The surface covered here is a mostly greasy patch with an acidic rim, on a zinc ribbon domain-containing protein from Raoultibacter timonensis. The sequence shown may be only one domain of that protein.

Target sequence: MTDLIMCQSCGMPLTDESRGTEADGSPSADYCSFCYQNGSFTQDLTMHEMLEINLQYIDQWNESIDTPMTVDEARAMLETVMPTWKRWQS

The binder is a nanobody, a single antibody domain that reaches its target mainly through three loops, CDR1 to CDR3. Residues are numbered sequentially along each chain, not by an antibody scheme.

Starting nanobody: EVQLVESGGGLVQTGGSLRLSCTASGSSFRLYSMGWYRQVPGTQYELVAGISFIALTAYEDSVKGRFTISRDNAKNTLYLQMNSLKPEDTGMYYCAGRNVKTNEESWGQGTQVTVSS

Co-folded model of the target and the binder:
Amino acid sequence: MTDLIMCQSCGMPLTDESRGTEADGSPSADYCSFCYQNGSFTQDLTMHEMLEINLQYIDQWNESIDTPMTVDEARAMLETVMPTWKRWQS
Amino acid sequence: EVQLVESGGGLVQTGGSLRLSCTASGSSFRLYSMGWYRQVPGTQYELVAGISFIALTAYEDSVKGRFTISRDNAKNTLYLQMNSLKPEDTGMYYCAGRNVKTNEESWGQGTQVTVSS
Repeated sequence: MTDLIMCQSCGMPLTDESRGTEADGSPSADYCSFCYQNGSFTQDLTMHEMLEINLQYIDQWNESIDTPMTVDEARAMLETVMPTWKRWQS
Repeated sequence: EVQLVESGGGLVQTGGSLRLSCTASGSSFRLYSMGWYRQVPGTQYELVAGISFIALTAYEDSVKGRFTISRDNAKNTLYLQMNSLKPEDTGMYYCAGRNVKTNEESWGQGTQVTVSS
């Protein structure tokens, strides 16, 4: 019921406010509203394009952690994890 | 696998502040997306604030601008800074995490936050 679930496209935490929508308007179980609206993805991106978009926010991420990540560290973590997310599994 | 222990709850007056901490044991904390859940008596658990393994954050609308989630991977610690507290913030606050590779889930035992009018 109340599992911490992150967006299976971009990794954003899923709150009641951040969830995307299915075609019938119901909340998405898997995706945030940034990535997914009305039953479809908002952008037609490759995994690597989404990874680069995530990296553009690294300064904002580093505001929420005491030991900042370098771009190289963040890229390596995303390259390890993102292929396991539902959107990017082939 | 991590074990989570919360601290920092207590009694505070309306308008006050508290800082919750959640310390993780184990070797894989940085692979967890983390969050603070709360349960108000008679309600279901709700995710108040979440922070992904790469520090993407999201908040419920009712706490935006008042609560700040953060993490320190070197100390295996998750924080929640709670400002401008209101009586409706009263509840049991749980630290929780999900391993982003394995989907293994962990929960703390909770810490009580009580906001008096």

Every structure and every verdict on binding below is computed; none comes from an experiment.

In the starting model, CDR2 lies over the target's nonpolar side chains. The binder's Phe53 sits against target Met6, Met77, Val81 and Trp85, Ile54 against Trp61 and Leu78, and Leu56 against Met12 and Trp61. Ser52 and Ala58 both rest on Pro13. In CDR3, Val100 meets Met6 and Val81, Lys101 meets Thr80, and the side chain of Arg98 hydrogen-bonds to the backbone of Leu4. From the framework, Tyr37 also reaches Leu4, while Asp61 and Asp72 sit near the target's Glu17 and Asp66, acid facing acid.

Each mutant below is compared with the running best, which at first is the starting nanobody.

### Glu104

Glu104 lies in CDR3. What happens to predicted binding if its negative charge becomes positive, E104R?

Predicted binding is unchanged, and the running best stays as it is. Neither the glutamate nor the arginine makes a lasting contact with the target, so the swapped charge probably has nothing close enough to act on. The one recorded difference is elsewhere: the binder's Leu56 no longer packs against target Met12.

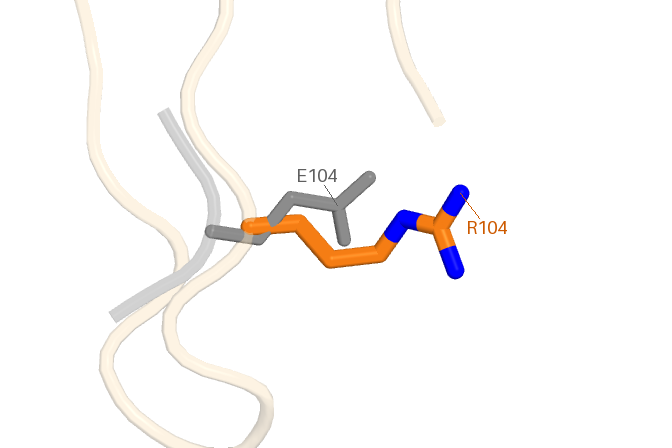
Close-up of E104R, with the old side chain gray, the new one orange and the target's residues blue; no target residue is close enough to be drawn. Each close-up shows one of several predicted models, with close polar atoms joined by dashes; the description keeps to bonds found in a majority of the models.

### Ala58 and Val100

Two changes come together: A58R in CDR2 puts a long, charged side chain in place of a tiny one, and V100I in CDR3 adds a single carbon. How does the pair fare?

Predicted binding is reduced, so both changes are dropped. Ala58 had rested on target Pro13, and Val100 on Met6 and Val81. In the mutant the model cannot place either new side chain with any certainty, so there are no new contacts to read. Arginine's bulk and charge may suit the spot beside Pro13 poorly, but the pair was not separated and the blame cannot be assigned.

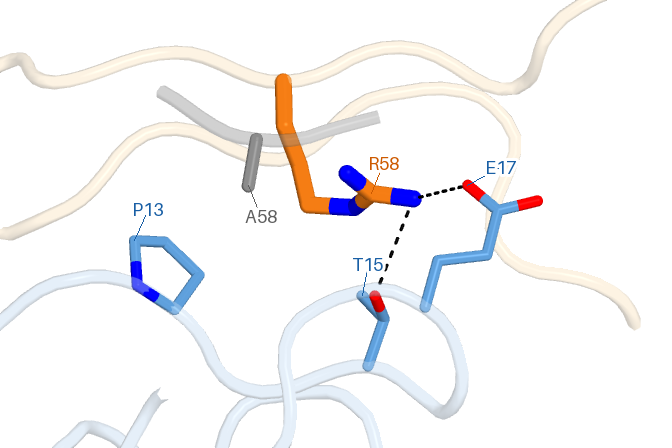
Close-up of A58R, with target residues Pro13, Thr15 and Glu17 drawn.

### Glu105

Next to position 104, Glu105 is also acidic. What does E105Q do, keeping the shape nearly the same but removing the charge?

Predicted binding is improved, and this mutant becomes the running best. The glutamate only grazed target Leu4. The glutamine packs against Asp3 and hydrogen-bonds to it, and its side chain also hydrogen-bonds to the backbone of Leu4. A likely reason is charge: a neutral amide can sit beside the target's aspartate without the repulsion a glutamate would feel.

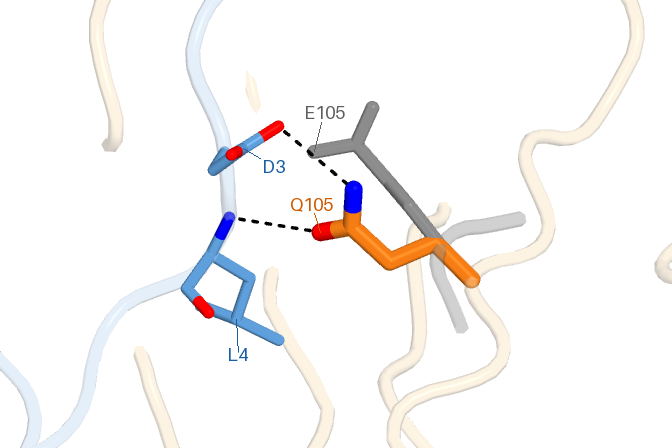
Close-up of E105Q, with target residues Asp3 and Leu4 drawn.

### Ile54 and Leu56

Both residues are in CDR2 and both are greasy. What if one becomes a large aromatic, I54W, while the other becomes polar, L56N?

Together they leave predicted binding reduced, and the running best is kept. Trp54 holds on to target Trp61 and Leu78 and adds Asn54 and Met69. Asn56 keeps Trp61 but gives up Gly11 and Met12, which Leu56 had covered. Losing a nonpolar side chain there is a plausible cost, though the two changes cannot be told apart here.

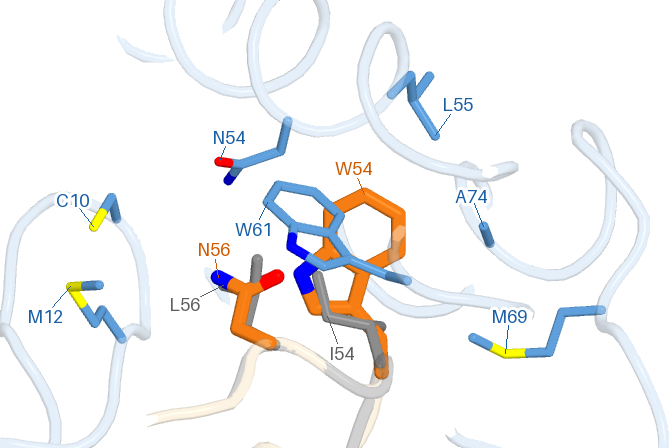
Close-up of I54W and L56N, with target residues Cys10, Met12, Asn54, Leu55, Trp61, Met69 and Ala74 drawn.

### Ile54 alone

Now position 54 changes by itself, to a longer and more flexible greasy side chain: I54M. Does the extra reach pay?

It does not: predicted binding is again reduced, and isoleucine stays. Met54 keeps target Trp61 and Leu78 and also touches Met69, Ala74 and Met77, so it has more neighbors than before. The only recorded loss is the binder's Tyr37 packing on Thr2. These contacts do not explain the result.

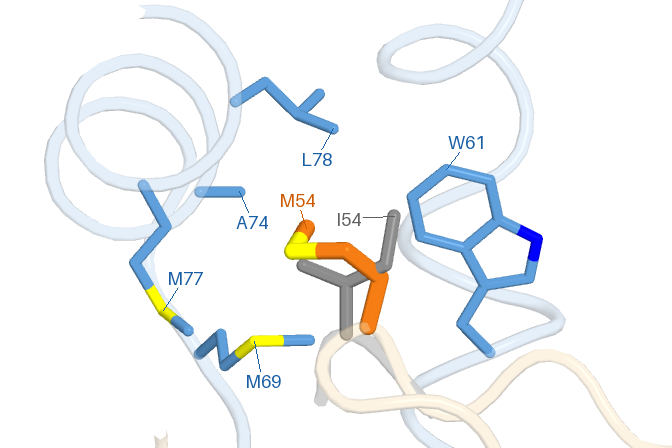
Close-up of I54M, with target residues Trp61, Met69, Ala74, Met77 and Leu78 drawn.

### Ser52

Ser52 is a small, polar residue in CDR2. What follows from S52M, which makes it long and greasy?

Predicted binding is greatly reduced, and the change is discarded. Serine had packed on target Pro13, whereas the model gives the methionine no dependable position. The simplest inference is size: the longer side chain may not fit in the space serine fills.

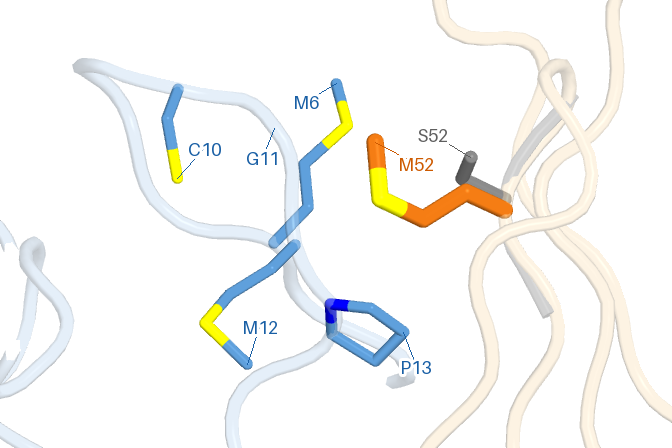
Close-up of S52M, with target residues Met6, Cys10, Gly11, Met12 and Pro13 drawn.

### Ser52 and Gly97

A gentler step at position 52 is S52T, adding one methyl group. It arrives with G97S in CDR3, which gives a bare glycine a small polar side chain. Is this pair tolerated?

Predicted binding is reduced here too, and neither change is kept. Thr52 still packs on target Pro13 and gains Met6, while position 97 only brushes Leu4 before and after. Elsewhere, the binder's Leu47 loses Thr15 and Leu56 loses Met12. Even slight added bulk may push neighbors out of place, but whether threonine or serine is responsible stays open.

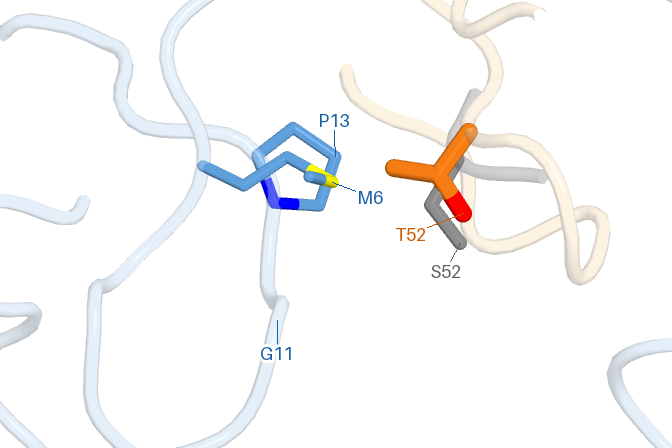
Close-up of S52T, with target residues Met6, Gly11 and Pro13 drawn.

### Ile51 and Ala55

In CDR2, I51V trims a greasy side chain slightly, while A55K turns a very small residue into a long, positively charged one. What does the combination do?

Predicted binding is reduced, and the running best does not move. Val51 still brushes target Pro13 but no longer touches Ser64. Lys55 stays against Trp61 and its side chain gains a hydrogen bond to the backbone of Thr67; the binder's Leu56 also picks up Tyr57 of the target. On paper the contacts look richer, so they do not account for the drop, and the two changes remain entangled.

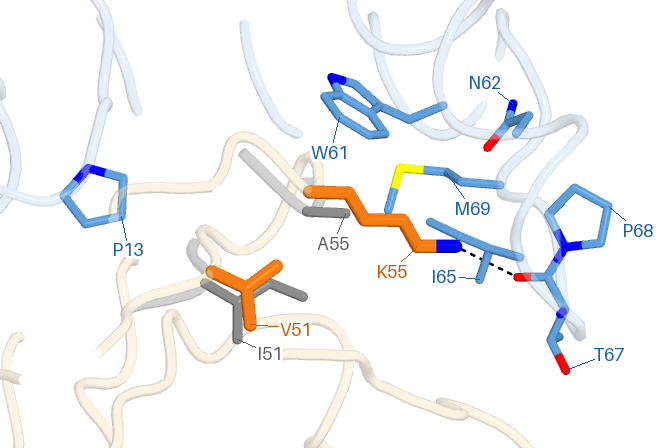
Close-up of I51V and A55K, with target residues Pro13, Trp61, Asn62, Ile65, Thr67, Pro68 and Met69 drawn.

### Gly35

Gly35, in CDR1, has no side chain at all. What happens with G35P, which adds a ring?

Predicted binding is greatly reduced, and glycine is retained. It had only a faint contact with target Leu4, and the model cannot settle where the proline goes. The added ring probably needs room that this position lacks.

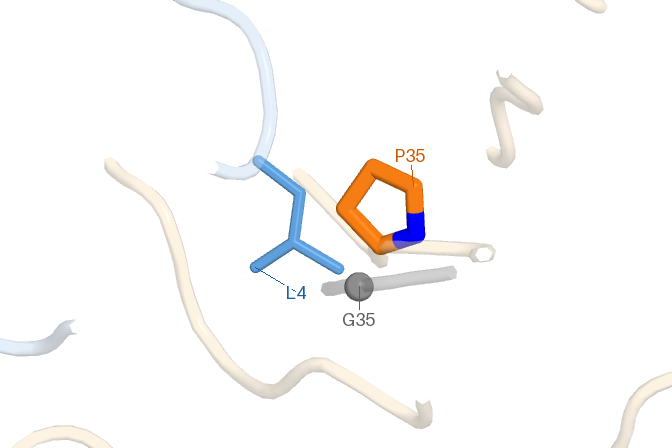
Close-up of G35P, with target residue Leu4 drawn.

### Lys101

Lys101 sits in CDR3 with a long, charged side chain. How does K101F, a flat and greasy aromatic, compare?

Predicted binding is improved, and the phenylalanine joins E105Q in the running best. The lysine merely skimmed target Thr80 and Val81; Phe101 packs firmly on both. An uncharged aromatic ring is likely a better match than a charged amine for a nonpolar neighbor such as Val81.

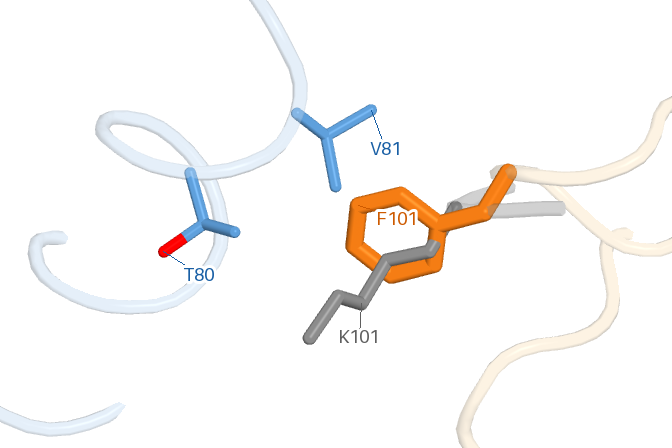
Close-up of K101F, with target residues Thr80 and Val81 drawn.

### Ser33

Ser33 is a small polar residue in CDR1. What does S33N do, staying polar but growing larger?

Predicted binding is greatly improved, and S33N is carried forward. Yet the contact list hardly moves: serine packed on target Met6, and so does asparagine, while the binder's Tyr37 stops packing on Leu4. Nothing in these contacts accounts for so large a gain.

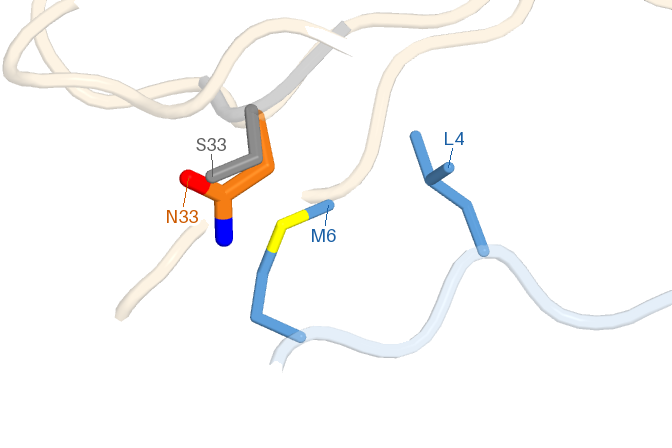
Close-up of S33N, with target residues Leu4 and Met6 drawn.

### Arg98

Arg98 is a positively charged CDR3 residue. Can an aromatic with a polar tip stand in for it, R98Y?

Predicted binding is greatly reduced, and arginine stays. In the running best, Arg98 forms a salt bridge with target Asp3 and packs on Leu4. Tyr98 keeps only Leu4, because it has no positive charge to offer the aspartate, and that is the probable main cost. Nearby, the side chains of Tyr37 and Gln105 lose hydrogen bonds to the backbones of Asp3 and Thr2, and Leu47 loses Thr15. A new contact between the binder's Ser52 and Met6 does not make up for this.

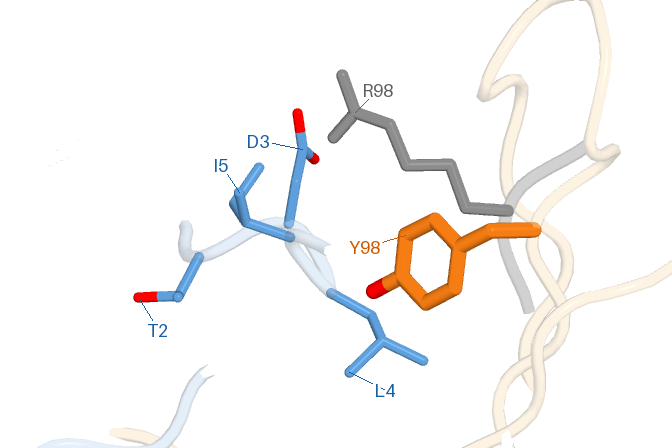
Close-up of R98Y, with target residues Thr2, Asp3, Leu4 and Ile5 drawn.

### Thr102

Thr102 follows the new Phe101 in CDR3. Does T102S, the loss of one methyl group, matter?

Predicted binding is unchanged, so the running best stands. Neither side chain has a lasting contact with the target, which probably leaves so small a change with little to affect.

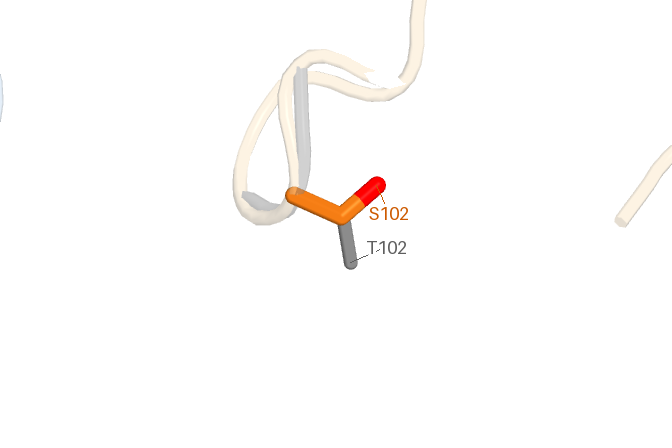
Close-up of T102S, with no target residue close enough to be drawn.

### Asn99

Asn99 lies between Arg98 and Val100. What does N99S do, shortening one polar side chain to another?

This mutant, too, leaves predicted binding unchanged, and asparagine remains. Position 99 makes no steady contact with the target in either form. A new touch between the binder's Tyr45 and target Met1 comes without any visible benefit.

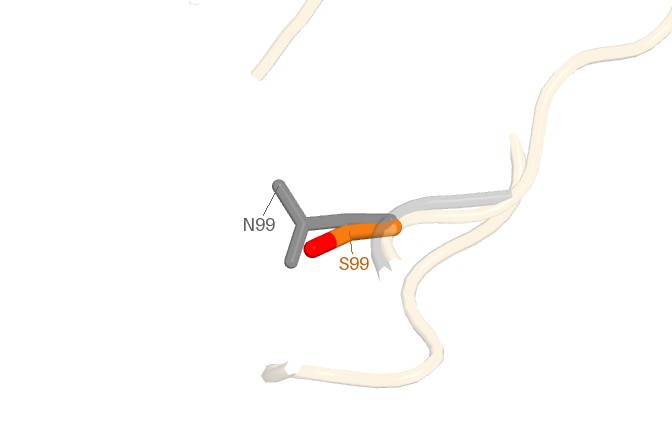
Close-up of N99S, with no target residue close enough to be drawn.

### Phe53

Phe53 is an aromatic residue in CDR2. Would a still larger aromatic do better, F53W?

Predicted binding is greatly reduced, and phenylalanine keeps its place. Trp53 packs on the same target residues, Met77 and Val81. The losses are around it: the binder's Ala55 leaves Ile65, Phe101 leaves Val81, and the backbone of Asp61 loses its hydrogen bond to Glu17, while Glu60 now sits near the like-charged Asp16. Tryptophan's extra size may be disturbing its surroundings.

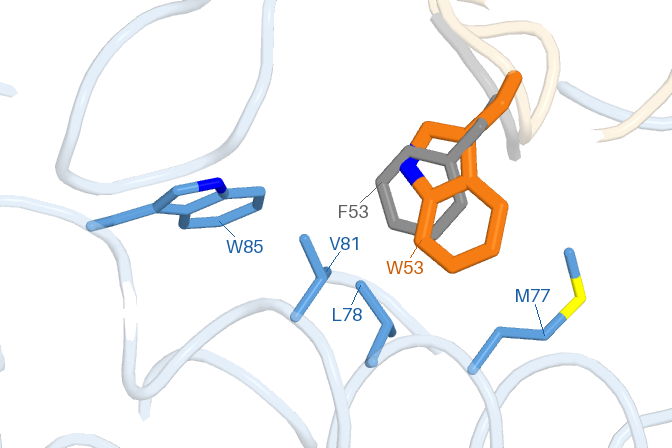
Close-up of F53W, with target residues Met77, Leu78, Val81 and Trp85 drawn.

### Ala55 and Glu104

A55G removes the small side chain at position 55, and E104R returns alongside it. What does the pair do to the running best?

Predicted binding is improved, and both changes are adopted. Ala55 had packed on target Trp61 and Ile65; Gly55 only skims them and Ser64. Arg104 still touches nothing steadily. Since E104R alone made no difference in an earlier background, A55G is the likelier source of the gain, perhaps because less bulk suits this spot, but the pair was not split here.

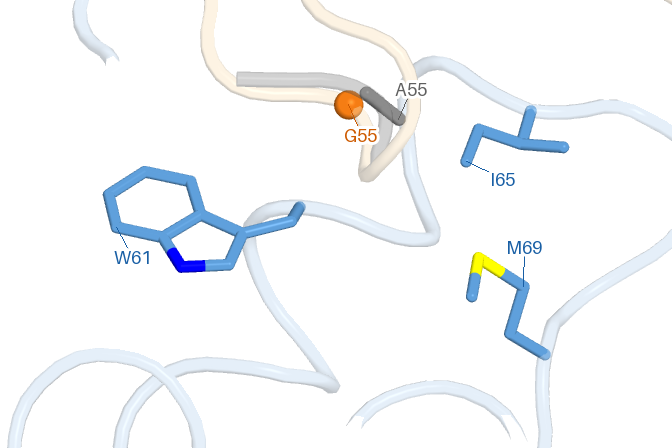
Close-up of A55G, with target residues Trp61, Ile65 and Met69 drawn.

### Gly50

Gly50 sits at the start of CDR2. What if it gains a negatively charged side chain, G50D?

Predicted binding is greatly reduced, and glycine is kept. It had only brushed target Pro13; Asp50 brushes Leu4, Met6 and Pro13. Around it, Asn33 gains a side-chain hydrogen bond to the backbone of Leu4, while Tyr37 trades its hydrogen bonds to the backbones of Asp3 and Leu4 for one to Asp3 itself. An acidic group among nonpolar side chains is a plausible penalty that these gains do not offset.

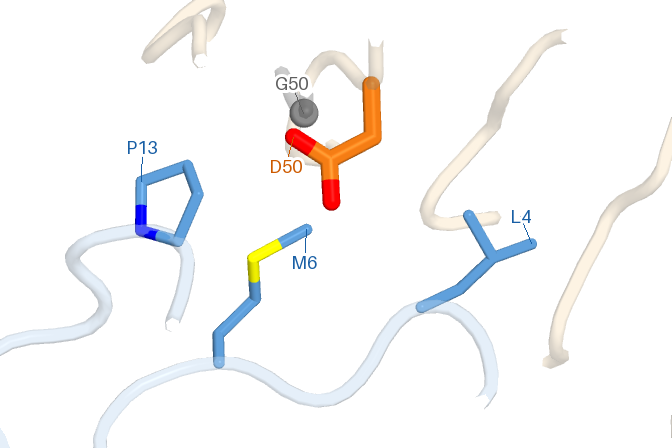
Close-up of G50D, with target residues Leu4, Met6 and Pro13 drawn.

### What this target wants from a binder

The overall best carries S33N, A55G, K101F, E104R and E105Q, and its predicted binding is greatly improved over the starting nanobody.

Final nanobody: EVQLVESGGGLVQTGGSLRLSCTASGSSFRLYNMGWYRQVPGTQYELVAGISFIGLTAYEDSVKGRFTISRDNAKNTLYLQMNSLKPEDTGMYYCAGRNVFTNRQSWGQGTQVTVSS

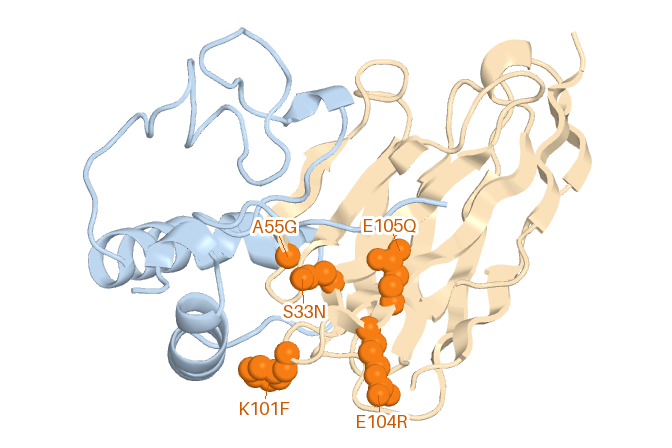
The whole final complex, with the target pale blue, the binder pale orange and the side chains that differ from the start shown as orange spheres.

The predictions favor a greasy CDR2 of measured size. Phe53 belongs against target Met77 and Val81, and tryptophan is too much there. Isoleucine is preferred at 54, where methionine does worse despite touching more. Leucine at 56 covers Gly11, Met12 and Trp61; asparagine looks like a poor substitute, though it was tried only alongside I54W.

Where the binder comes close with little side chain, they favor staying small. Gly35 and Gly50 tolerate neither proline nor aspartate, respectively, and Ser52 does not accept methionine. Threonine at 52 and lysine at 55 also belong to weaker mutants, and glycine at 55 to a stronger one, but each came with a partner.

Beside the target's Asp3, the favored side chains are a positive Arg98, which forms a salt bridge, and a neutral, hydrogen-bonding Gln105 rather than an acid. Near Thr80 and Val81, aromatic Phe101 is preferred to lysine. Asparagine at 33 is strongly favored, for reasons the contacts leave unclear.

Positions 99, 102 and 104 make no steady contact and, changed alone, offer little to gain. The binder's Asp61 and Asp72 still face target acids, a mismatch that no mutant here tests.